# Shaping a nanobody against the exposed strands of a cupin

The site on this cupin from Pseudomonadota posed a mixed chemical problem. Its strands offered backbone groups that need well-aligned hydrogen-bond partners, while small hydrophobic side chains lay among acidic ones. A nanobody had to cover the greasy patches without stranding the carboxylates beside them.

Target sequence: MLLPHITTDEHGHSLLGEVDLNMEPLGGFGGRDATYFRRIQAATQDVEYWRIGHALPGHFVDFAPTGASTFFAVFSGQMHMTVSNGESVQLARGDMMLAQDIAGQGHMTRFIGQEPCTYLMITMPGGFK

Starting nanobody: QVQLQESGGGLVQTGGSLRLSCKASGRTSSIYNIAWSRQAPGKQREFVASIRLISNIKYYSGSVKGRFTVSRDNAKETVYLQMNDLKPEDSAVYYCAATDEEISYHQIEYFGYWGRGTQVTVSS

In silico complex, binder last:
């Protein structure tokens, strides 16, 4: 399962790409038959805290680093993230992404569309495993 | 197998708009990503925009700077590229490409299915 991924290069510029969650089969006794019905991320993540964000359409956050590895999940509305080279990704309901532009220029976020954007933020101080 | 056919190209003045269509046919339920690329004479093919059909995640190149929007119509099995505020440097052959594998939008050259292209010409 590929997610949008933001990182920082050696010059402090943010880069947009994708990261694989490495989904594995989940079953009662770990049997391979569970692969046809359920999958789960292989690694567990250490969470410091989480918060719910709520932004009105038209709001934007100018270029800033995240400070820590941060996972986002969008429940409603749309967000549009732009990195240092102008490449961008648009996320809507059900979309997830991993931001690891911890330092440097970071990324810009614009909340777009006609609906408020409600989203989950999860801060992971140990990074993404 | 998947077949792709682009349409909607043409001649347009600077500042104008066009909408390109990418009609998919065949085993369309297996498609993971559809992406638009373009190639101008003497230049390398470049990524323009993509849409992940399973989730609606959309990616855009910095070269289009919010002027282009990718969208889909599932009933018509069609992906669109809305191109606004067109500039002469947008003149190119536009291709749609698809993959039925989990291939990153950064690796469009590995997409297994390609349309024949549609010409877009922006006059000054």
């Amino acid at each position: 399962m590929l997610l949008p991924h933001i990182t920082t290069d050696e010059h402090g510029h943010s880069l947009l790409g994708e990261v694989d969650l490495n989904m594995e089969p989940l079953g009662g006794f770990g049997g391979r038959d569970a692969t046809y019905f359920r999958r789960i991320q292989a690694a567990t993540q250490d969470v410091e805290y989480w918060r719910i964000g709520h932004a009105l359409p038209g709001h934007f956050v100018d270029f800033a680093p995240t400070g820590a590895s941060t996972f986002f999940a969008v429940f409603s509305g749309q967000m549009h993230m732009t990195v240092s080279n102008g490449e961008s990704v648009q996320l809507a309901r059900g979309d997830m992404m991993l931001a690891q532009d911890i330092a440097g220029q970071g990324h810009m976020t614009r909340f777009i569309g006609q609906e408020p954007c409600t989203y989950l933020m999860i801060t992971m101080p140990g990074g993404f495993k | 197998q998947v077949q792709l056919q682009e349409s909607g190209g043409g001649l347009v003045q600077t500042g104008g708009s066009l909408r390109l269509s990418c009609k998919a046919s065949g085993r369309t339920s297996s498609i993971y990503n559809i992406a638009w690329s373009r190639q101008a004479p003497g230049k390398q093919r470049e990524f323009v925009a993509s849409i992940r059909l399973i989730s609606n995640i959309k990616y855009y190149s910095g070269s289009v700077k919010g002027r282009f929007t990718v969208s889909r119509d599932n009933a018509k099995e069609t992906v669109y590229l809305q191109m606004n505020d067109l500039k002469p440097e947008d003149s190119a052959v536009y291709y749609c490409a698809a993959t039925d594998e989990e291939i990153s939008y950064h690796q469009i050259e590995y997409f297994g299915y390609w349309g024949r292209g549609t010409q877009v010409t922006v006059s000054s």

Numbering runs sequentially along each chain, without an antibody scheme. All structures and mutational effects here were inferred from computational predictions, and none was measured.

At the start, the nanobody's Lys58 and Tyr60 paired backbone to backbone with target Gln90 and Ser88. Its Arg52, Tyr59 and Ser104 converged on target Glu18, while Tyr105 and His106 reached target Leu16 and Glu87. Each variant was built on, and compared with, the working design, meaning the best so far.

## I54N/S55G/I57T/H106Y

With I54N/S55G/I57T/H106Y, the modelled interface deteriorated sharply, and the nanobody could not be placed reliably. In CDR2, Ile57 had covered target Pro4, Leu91 and Asp95, whereas Ile54 and Ser55 had contributed little contact. In CDR3, His106 had hydrogen-bonded to target Leu16 and Glu87. Disturbing both loops may have been too much.

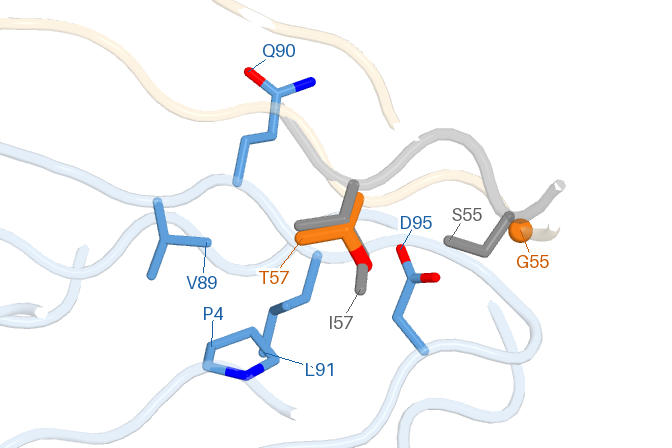
I57T and S55G near target Pro4, Leu91 and Asp95, with old side chains gray, new ones orange and target residues blue. The close-ups each come from a single predicted structure, whose polar contacts are dashed; the text follows the consensus of the predictions, so the two can differ.

## Y32G/S55R/Y59F

Y32G/S55R/Y59F made the modelled interface deteriorate. Phe59 kept the tyrosine's contacts with target Pro4, Leu16, Glu18 and Val89, but had no hydroxyl to donate to Glu18. Arg55 gained a hydrogen bond to the target's Gly94 backbone, while Gly32 in CDR1 gave up a glancing contact with target Leu2. The missing hydroxyl was a plausible, though not isolated, cause.

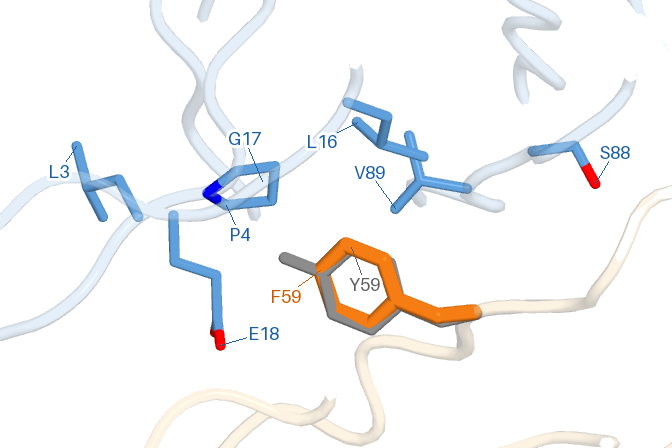
Y59F among target Pro4, Leu16, Glu18 and Val89.

## H106Y

H106Y alone brought a steep deterioration of the modelled interface. Histidine had hydrogen-bonded to the target's Leu16 backbone and to Glu87; the longer tyrosine merely rested against Gly17. In this setting, ring contact apparently could not replace those bonds.

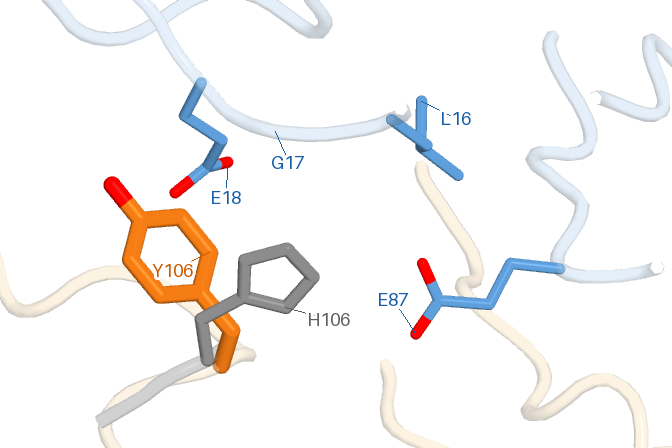
H106Y beside target Leu16, Gly17 and Glu87.

## R52W/Y59S/S104H

The modelled interface deteriorated severely under R52W/Y59S/S104H, leaving no dependable binding geometry. All three original residues had engaged target Glu18: Arg52 by a salt bridge, Tyr59 and Ser104 by hydrogen bonds. Replacing them together probably dismantled that network.

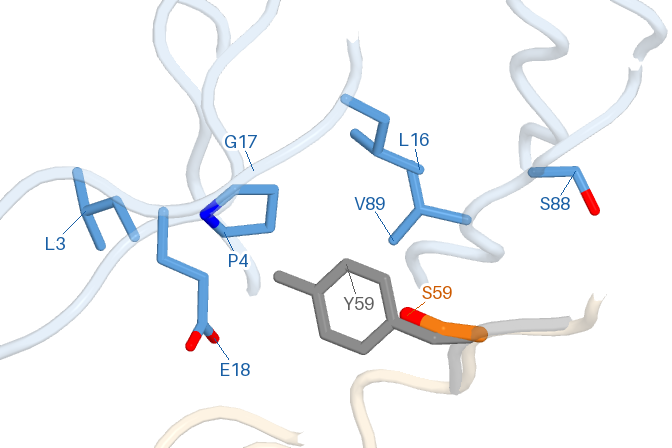
Y59S, laid onto the earlier design's pose, near target Pro4, Leu16, Glu18 and Val89.

## L53W

L53W improved the modelled interface greatly and became the working design. Neither residue at this CDR2 position touched the target consistently, so contacts did not explain the gain. The larger ring may have steadied the loop.

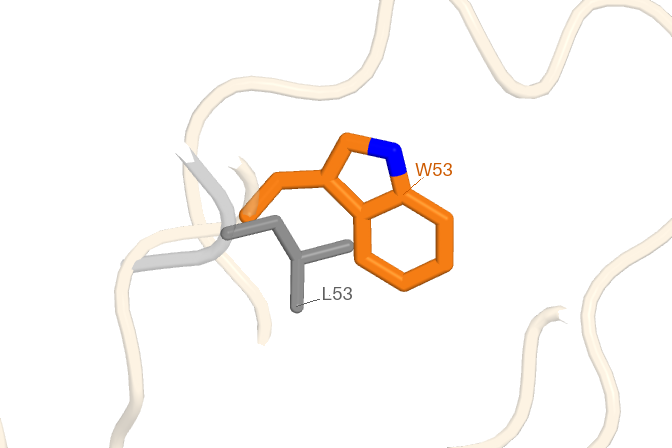
L53W, with no target residue close enough to draw.

## N56Q

N56Q left the modelled interface essentially unchanged and was not kept. Asn56 in CDR2 had lain against target Ala92 and hydrogen-bonded through its backbone to Asp95. Glutamine, one methylene longer, held neither contact, suggesting that they mattered little at this stage.

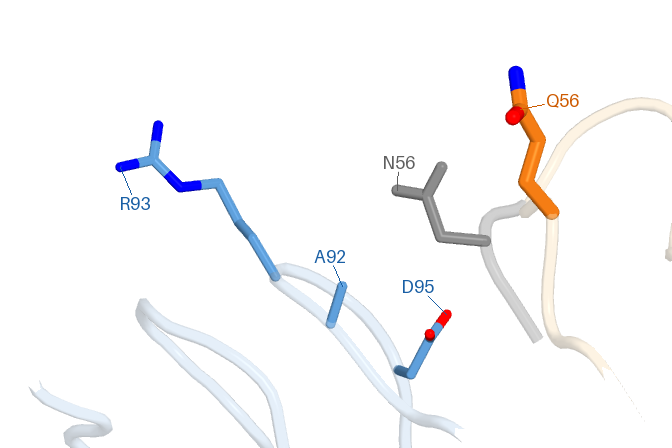
N56Q near target Ala92, Arg93 and Asp95.

## N33A/I103V/S104R

The modelled interface improved with N33A/I103V/S104R, and all three mutations were carried forward. Ser104 had hydrogen-bonded to target Glu18; arginine instead lay along Leu2 and Glu18, plausibly suiting both with its aliphatic stem and positive tip. Val103 only grazed those residues, and position 33 stayed clear of the target. Nearby, the nanobody's His106 lost its bond to the Leu16 backbone. No mutation could be credited individually.

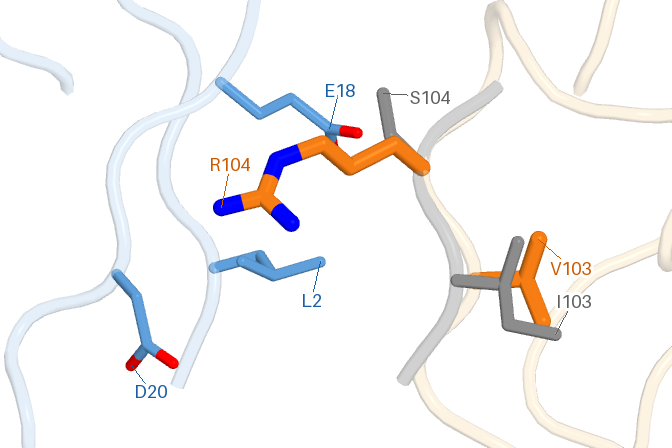
S104R and I103V near target Leu2, Glu18 and Asp20.

## I34V/I54N/H106Y/Y110K

I34V/I54N/H106Y/Y110K improved the modelled interface further and became the working design. Positions 34, 54 and 110 had no lasting target contact before or after. Tyr106 again settled against target Gly17, and both it and Tyr105 were left without hydrogen bonds to Glu87, so contacts did not account for the gain. H106Y may have cost less now that the Leu16 bond was already gone, or its companions may have outweighed it.

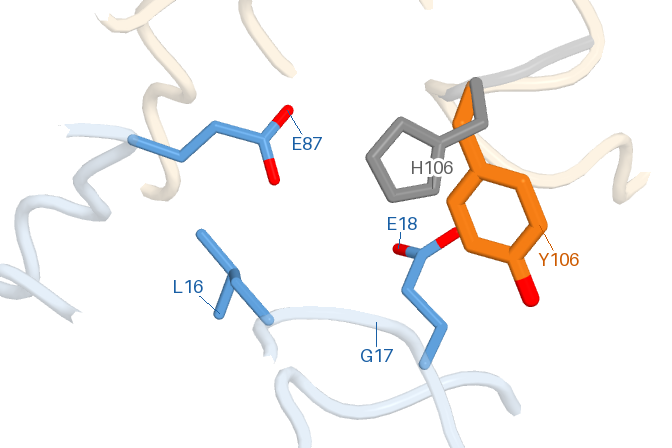
H106Y alongside target Leu16, Gly17, Glu18 and Glu87.

## Y32Q/K58Y/R104Y/Y105R

Y32Q/K58Y/R104Y/Y105R caused a large deterioration in the modelled interface. Tyr58 preserved the pairing with target Gln90, and Tyr104 still covered Leu2 and Glu18, though without a positive charge. Arg105 gained a salt bridge to target Glu87 but left Gly17. Gln32 lost touch with Leu2, and the nanobody's Arg52 lost its bond to that residue's backbone. The new ion pair evidently did not compensate.

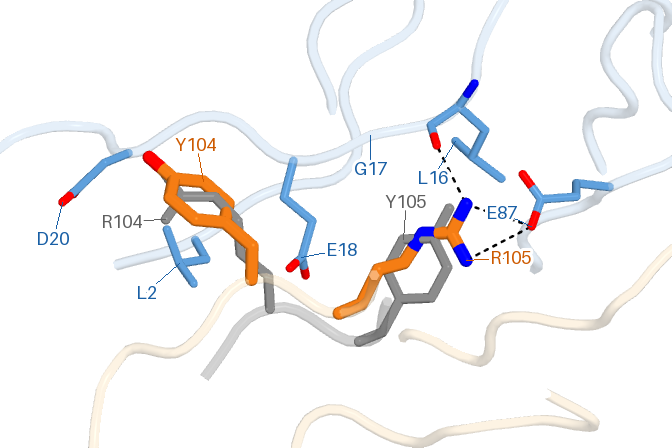
Y105R and R104Y near target Leu2, Gly17, Glu18 and Glu87.

## I57F

With I57F, the modelled interface deteriorated. Phenylalanine spread beyond target Pro4 and Asp95 to Leu3, Leu91 and Met96, but the backbone hydrogen bond to Asp95 disappeared. The nanobody's Tyr59 also left target Leu16, and its Glu102 approached the like-charged target Asp20. The bulky ring seemed to buy contact by shifting its neighbours.

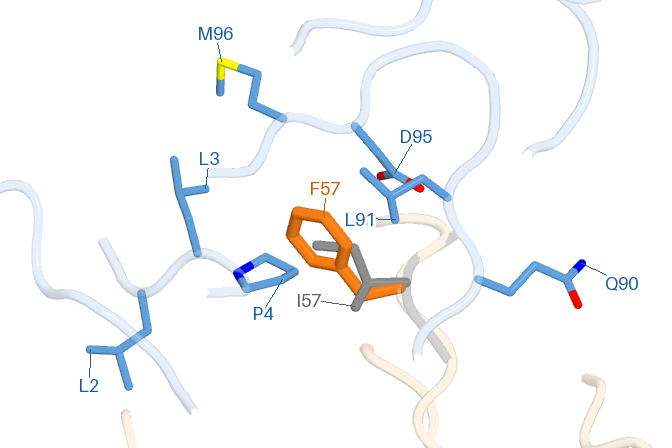
I57F among target Leu3, Pro4, Leu91, Asp95 and Met96.

## N56R/Y59L/V103I

The modelled interface also deteriorated with N56R/Y59L/V103I. Leu59 retained target Leu16 and Val89 but lost Pro4 and Glu18. Arg56 kept the asparagine's contacts, which by now included a hydrogen bond to the target's Arg93 backbone, but brought two positive side chains together. Ile103 only brushed Leu2. Either the lost ring or the repulsion could have contributed.

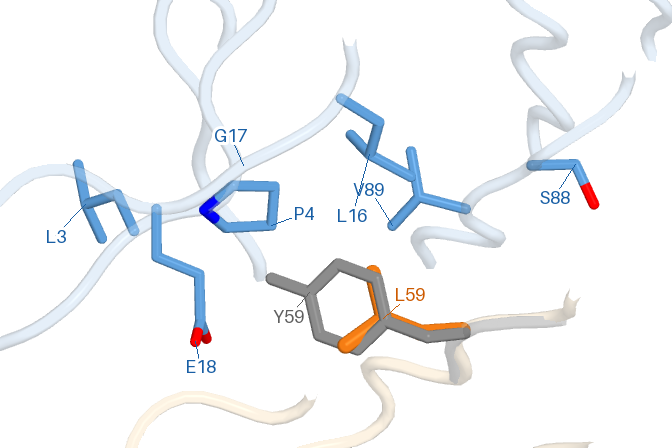
Y59L near target Pro4, Leu16, Glu18 and Val89.

## R52Y

R52Y on its own made the modelled interface deteriorate. Arginine had linked the target's Leu2 backbone to Glu18, forming a salt bridge with the latter. Tyrosine offered only a neutral hydrogen bond to Glu18, and the nanobody's Glu102 moved near target Asp20. This acidic patch appeared to prefer a cation with several donors.

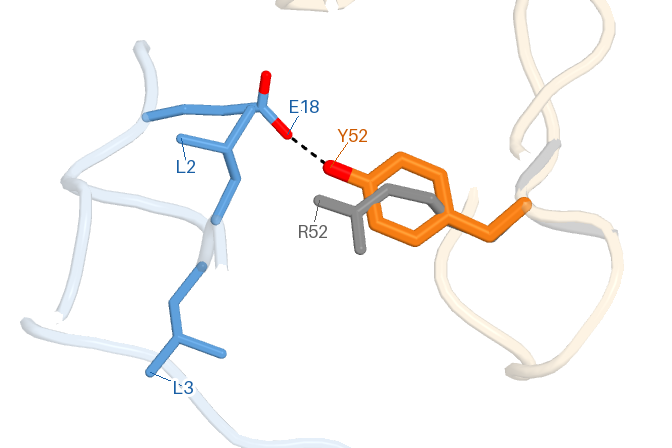
R52Y beside target Leu2, Leu3 and Glu18.

## R52G/S55T/I57L/Y59R

R52G/S55T/I57L/Y59R produced a marked deterioration of the modelled interface. Gly52 made no sustained contact, and although Arg59 supplied a salt bridge to target Glu18, it abandoned Pro4, Leu16 and Val89. Leu57 added contact with Val89, Thr55 still skimmed Asp95, and the neighbouring Asn56 lost its hydrogen bonds. Relocating the charge apparently could not replace the original arginine and aromatic ring.

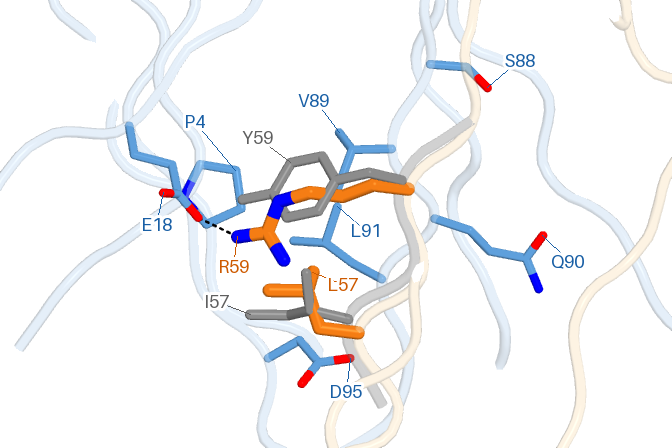
Y59R and I57L near target Pro4, Glu18, Val89 and Asp95.

## Y32V/K58V/Y105L

Under Y32V/K58V/Y105L, the modelled interface deteriorated heavily. Leu105 kept its backbone bond to target Glu18 but lost the tyrosine's bond to Leu16 and its coverage of Leu16 through Glu18. Val58 likewise kept only the backbone pairing with target Gln90, and Val32 no longer reached Leu2. The nanobody's Arg52 and Glu102 also lost their bonds to the target's N-terminus. Backbone pairing seemed insufficient without side-chain support.

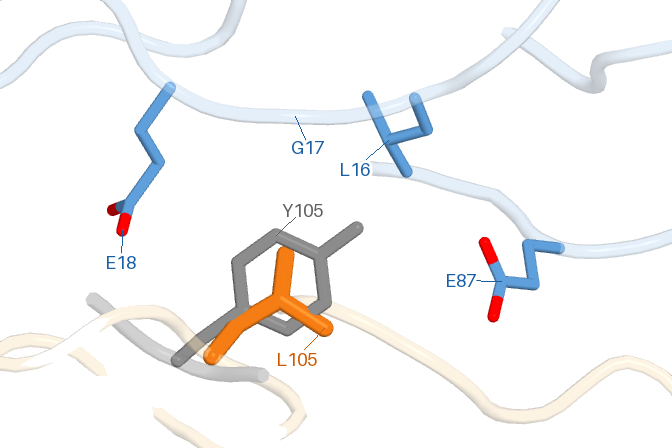
Y105L beside target Leu16, Gly17 and Glu18.

## Y32N/N56D/Y105R/Y106N

Y32N/N56D/Y105R/Y106N led to another large deterioration of the modelled interface. Arg105 again paired with target Glu87, but neither it nor Asn106 covered Gly17. Asp56 kept target Ala92 while losing the bonds to Arg93 and Asp95, and Asn32 left Leu2. Removing both CDR3 rings may have hurt, since flat side chains can approach glycine closely.

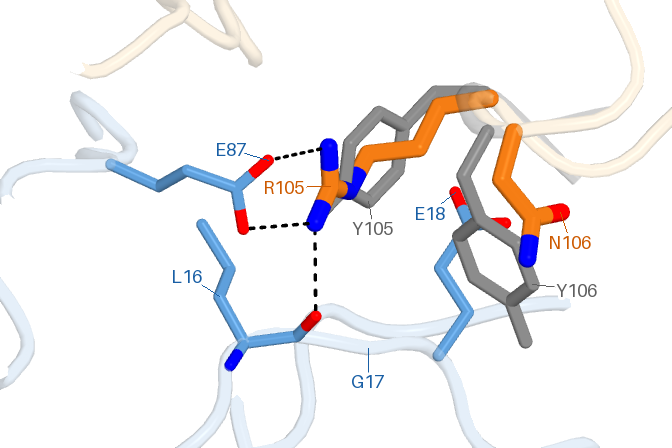
Y105R and Y106N near target Leu16, Gly17 and Glu87.

## Y59L

Tested alone, Y59L made the modelled interface deteriorate. Leucine again reached target Leu16 and Val89 but not Pro4 or Glu18, and a regained bond between the nanobody's Tyr105 and target Glu87 did not compensate. Hydrophobicity alone seemed inadequate where tyrosine had provided both a broad ring and a donor.

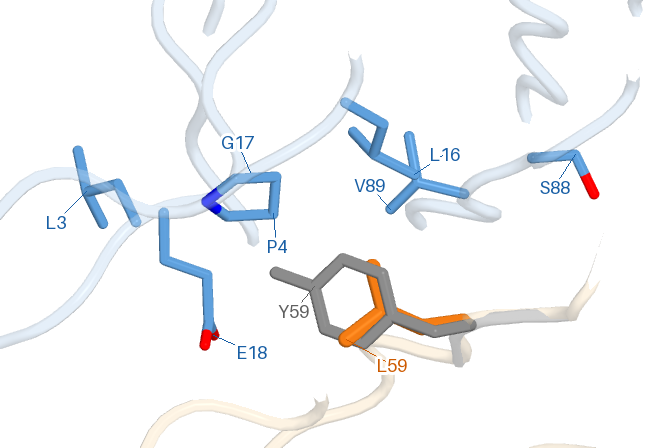
Y59L amid target Pro4, Leu16, Glu18 and Val89.

## Y105W

The modelled interface held about level with Y105W, which was not adopted. Tryptophan lay against target Leu16, Glu18 and Glu87, giving up Gly17 and the tyrosine's hydrogen bonds. Broad aromatic contact may therefore have mattered more here than any particular bond.

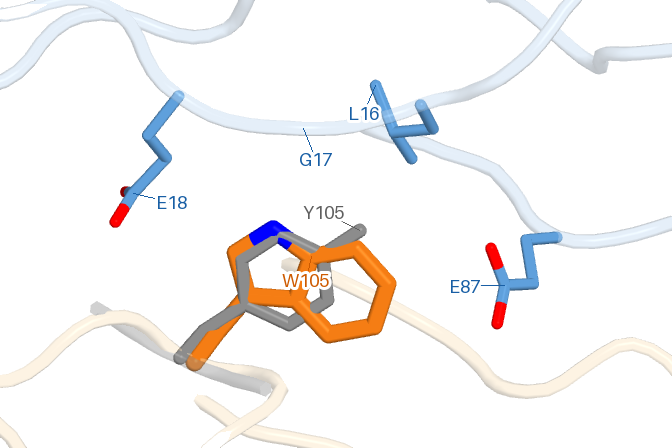
Y105W near target Leu16, Gly17, Glu18 and Glu87.

## What this surface asks of a binder

The best design overall carried N33A/I34V/L53W/I54N/I103V/S104R/H106Y/Y110K. Its modelled interface was greatly improved over the start and was predicted with confidence.

Final nanobody: QVQLQESGGGLVQTGGSLRLSCKASGRTSSIYAVAWSRQAPGKQREFVASIRWNSNIKYYSGSVKGRFTVSRDNAKETVYLQMNDLKPEDSAVYYCAATDEEVRYYQIEKFGYWGRGTQVTVSS

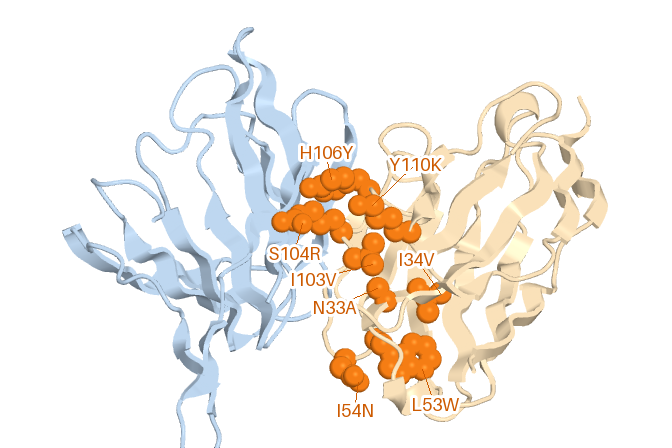
The final complex, with the target pale blue, the nanobody pale orange and side chains differing from the start as orange spheres.

The predictions favored a binder organized around target Glu18, with Arg52 supplying positive charge and Tyr59 supplying a hydroxyl while its ring covered target Pro4, Leu16 and Val89. Binder positions 58 and 60 paired with the target strand at Gln90 and Ser88, and the compact Ile57 suited the space by Pro4 and Asp95. In CDR3, the predictions favored a large aromatic at 105 and accommodated arginine at 104, while the fate of tyrosine at 106 depended on the surrounding sequence. Tryptophan at 53 helped without steady target contact.

They disfavored neutralizing position 52, removing the tyrosine at 59 and enlarging 57 to phenylalanine. Variants that traded the ring at 105 for leucine or a salt bridge to target Glu87 also fared poorly, though always alongside other mutations. Extra contacts were no guarantee of a better modelled interface when they displaced those already in place.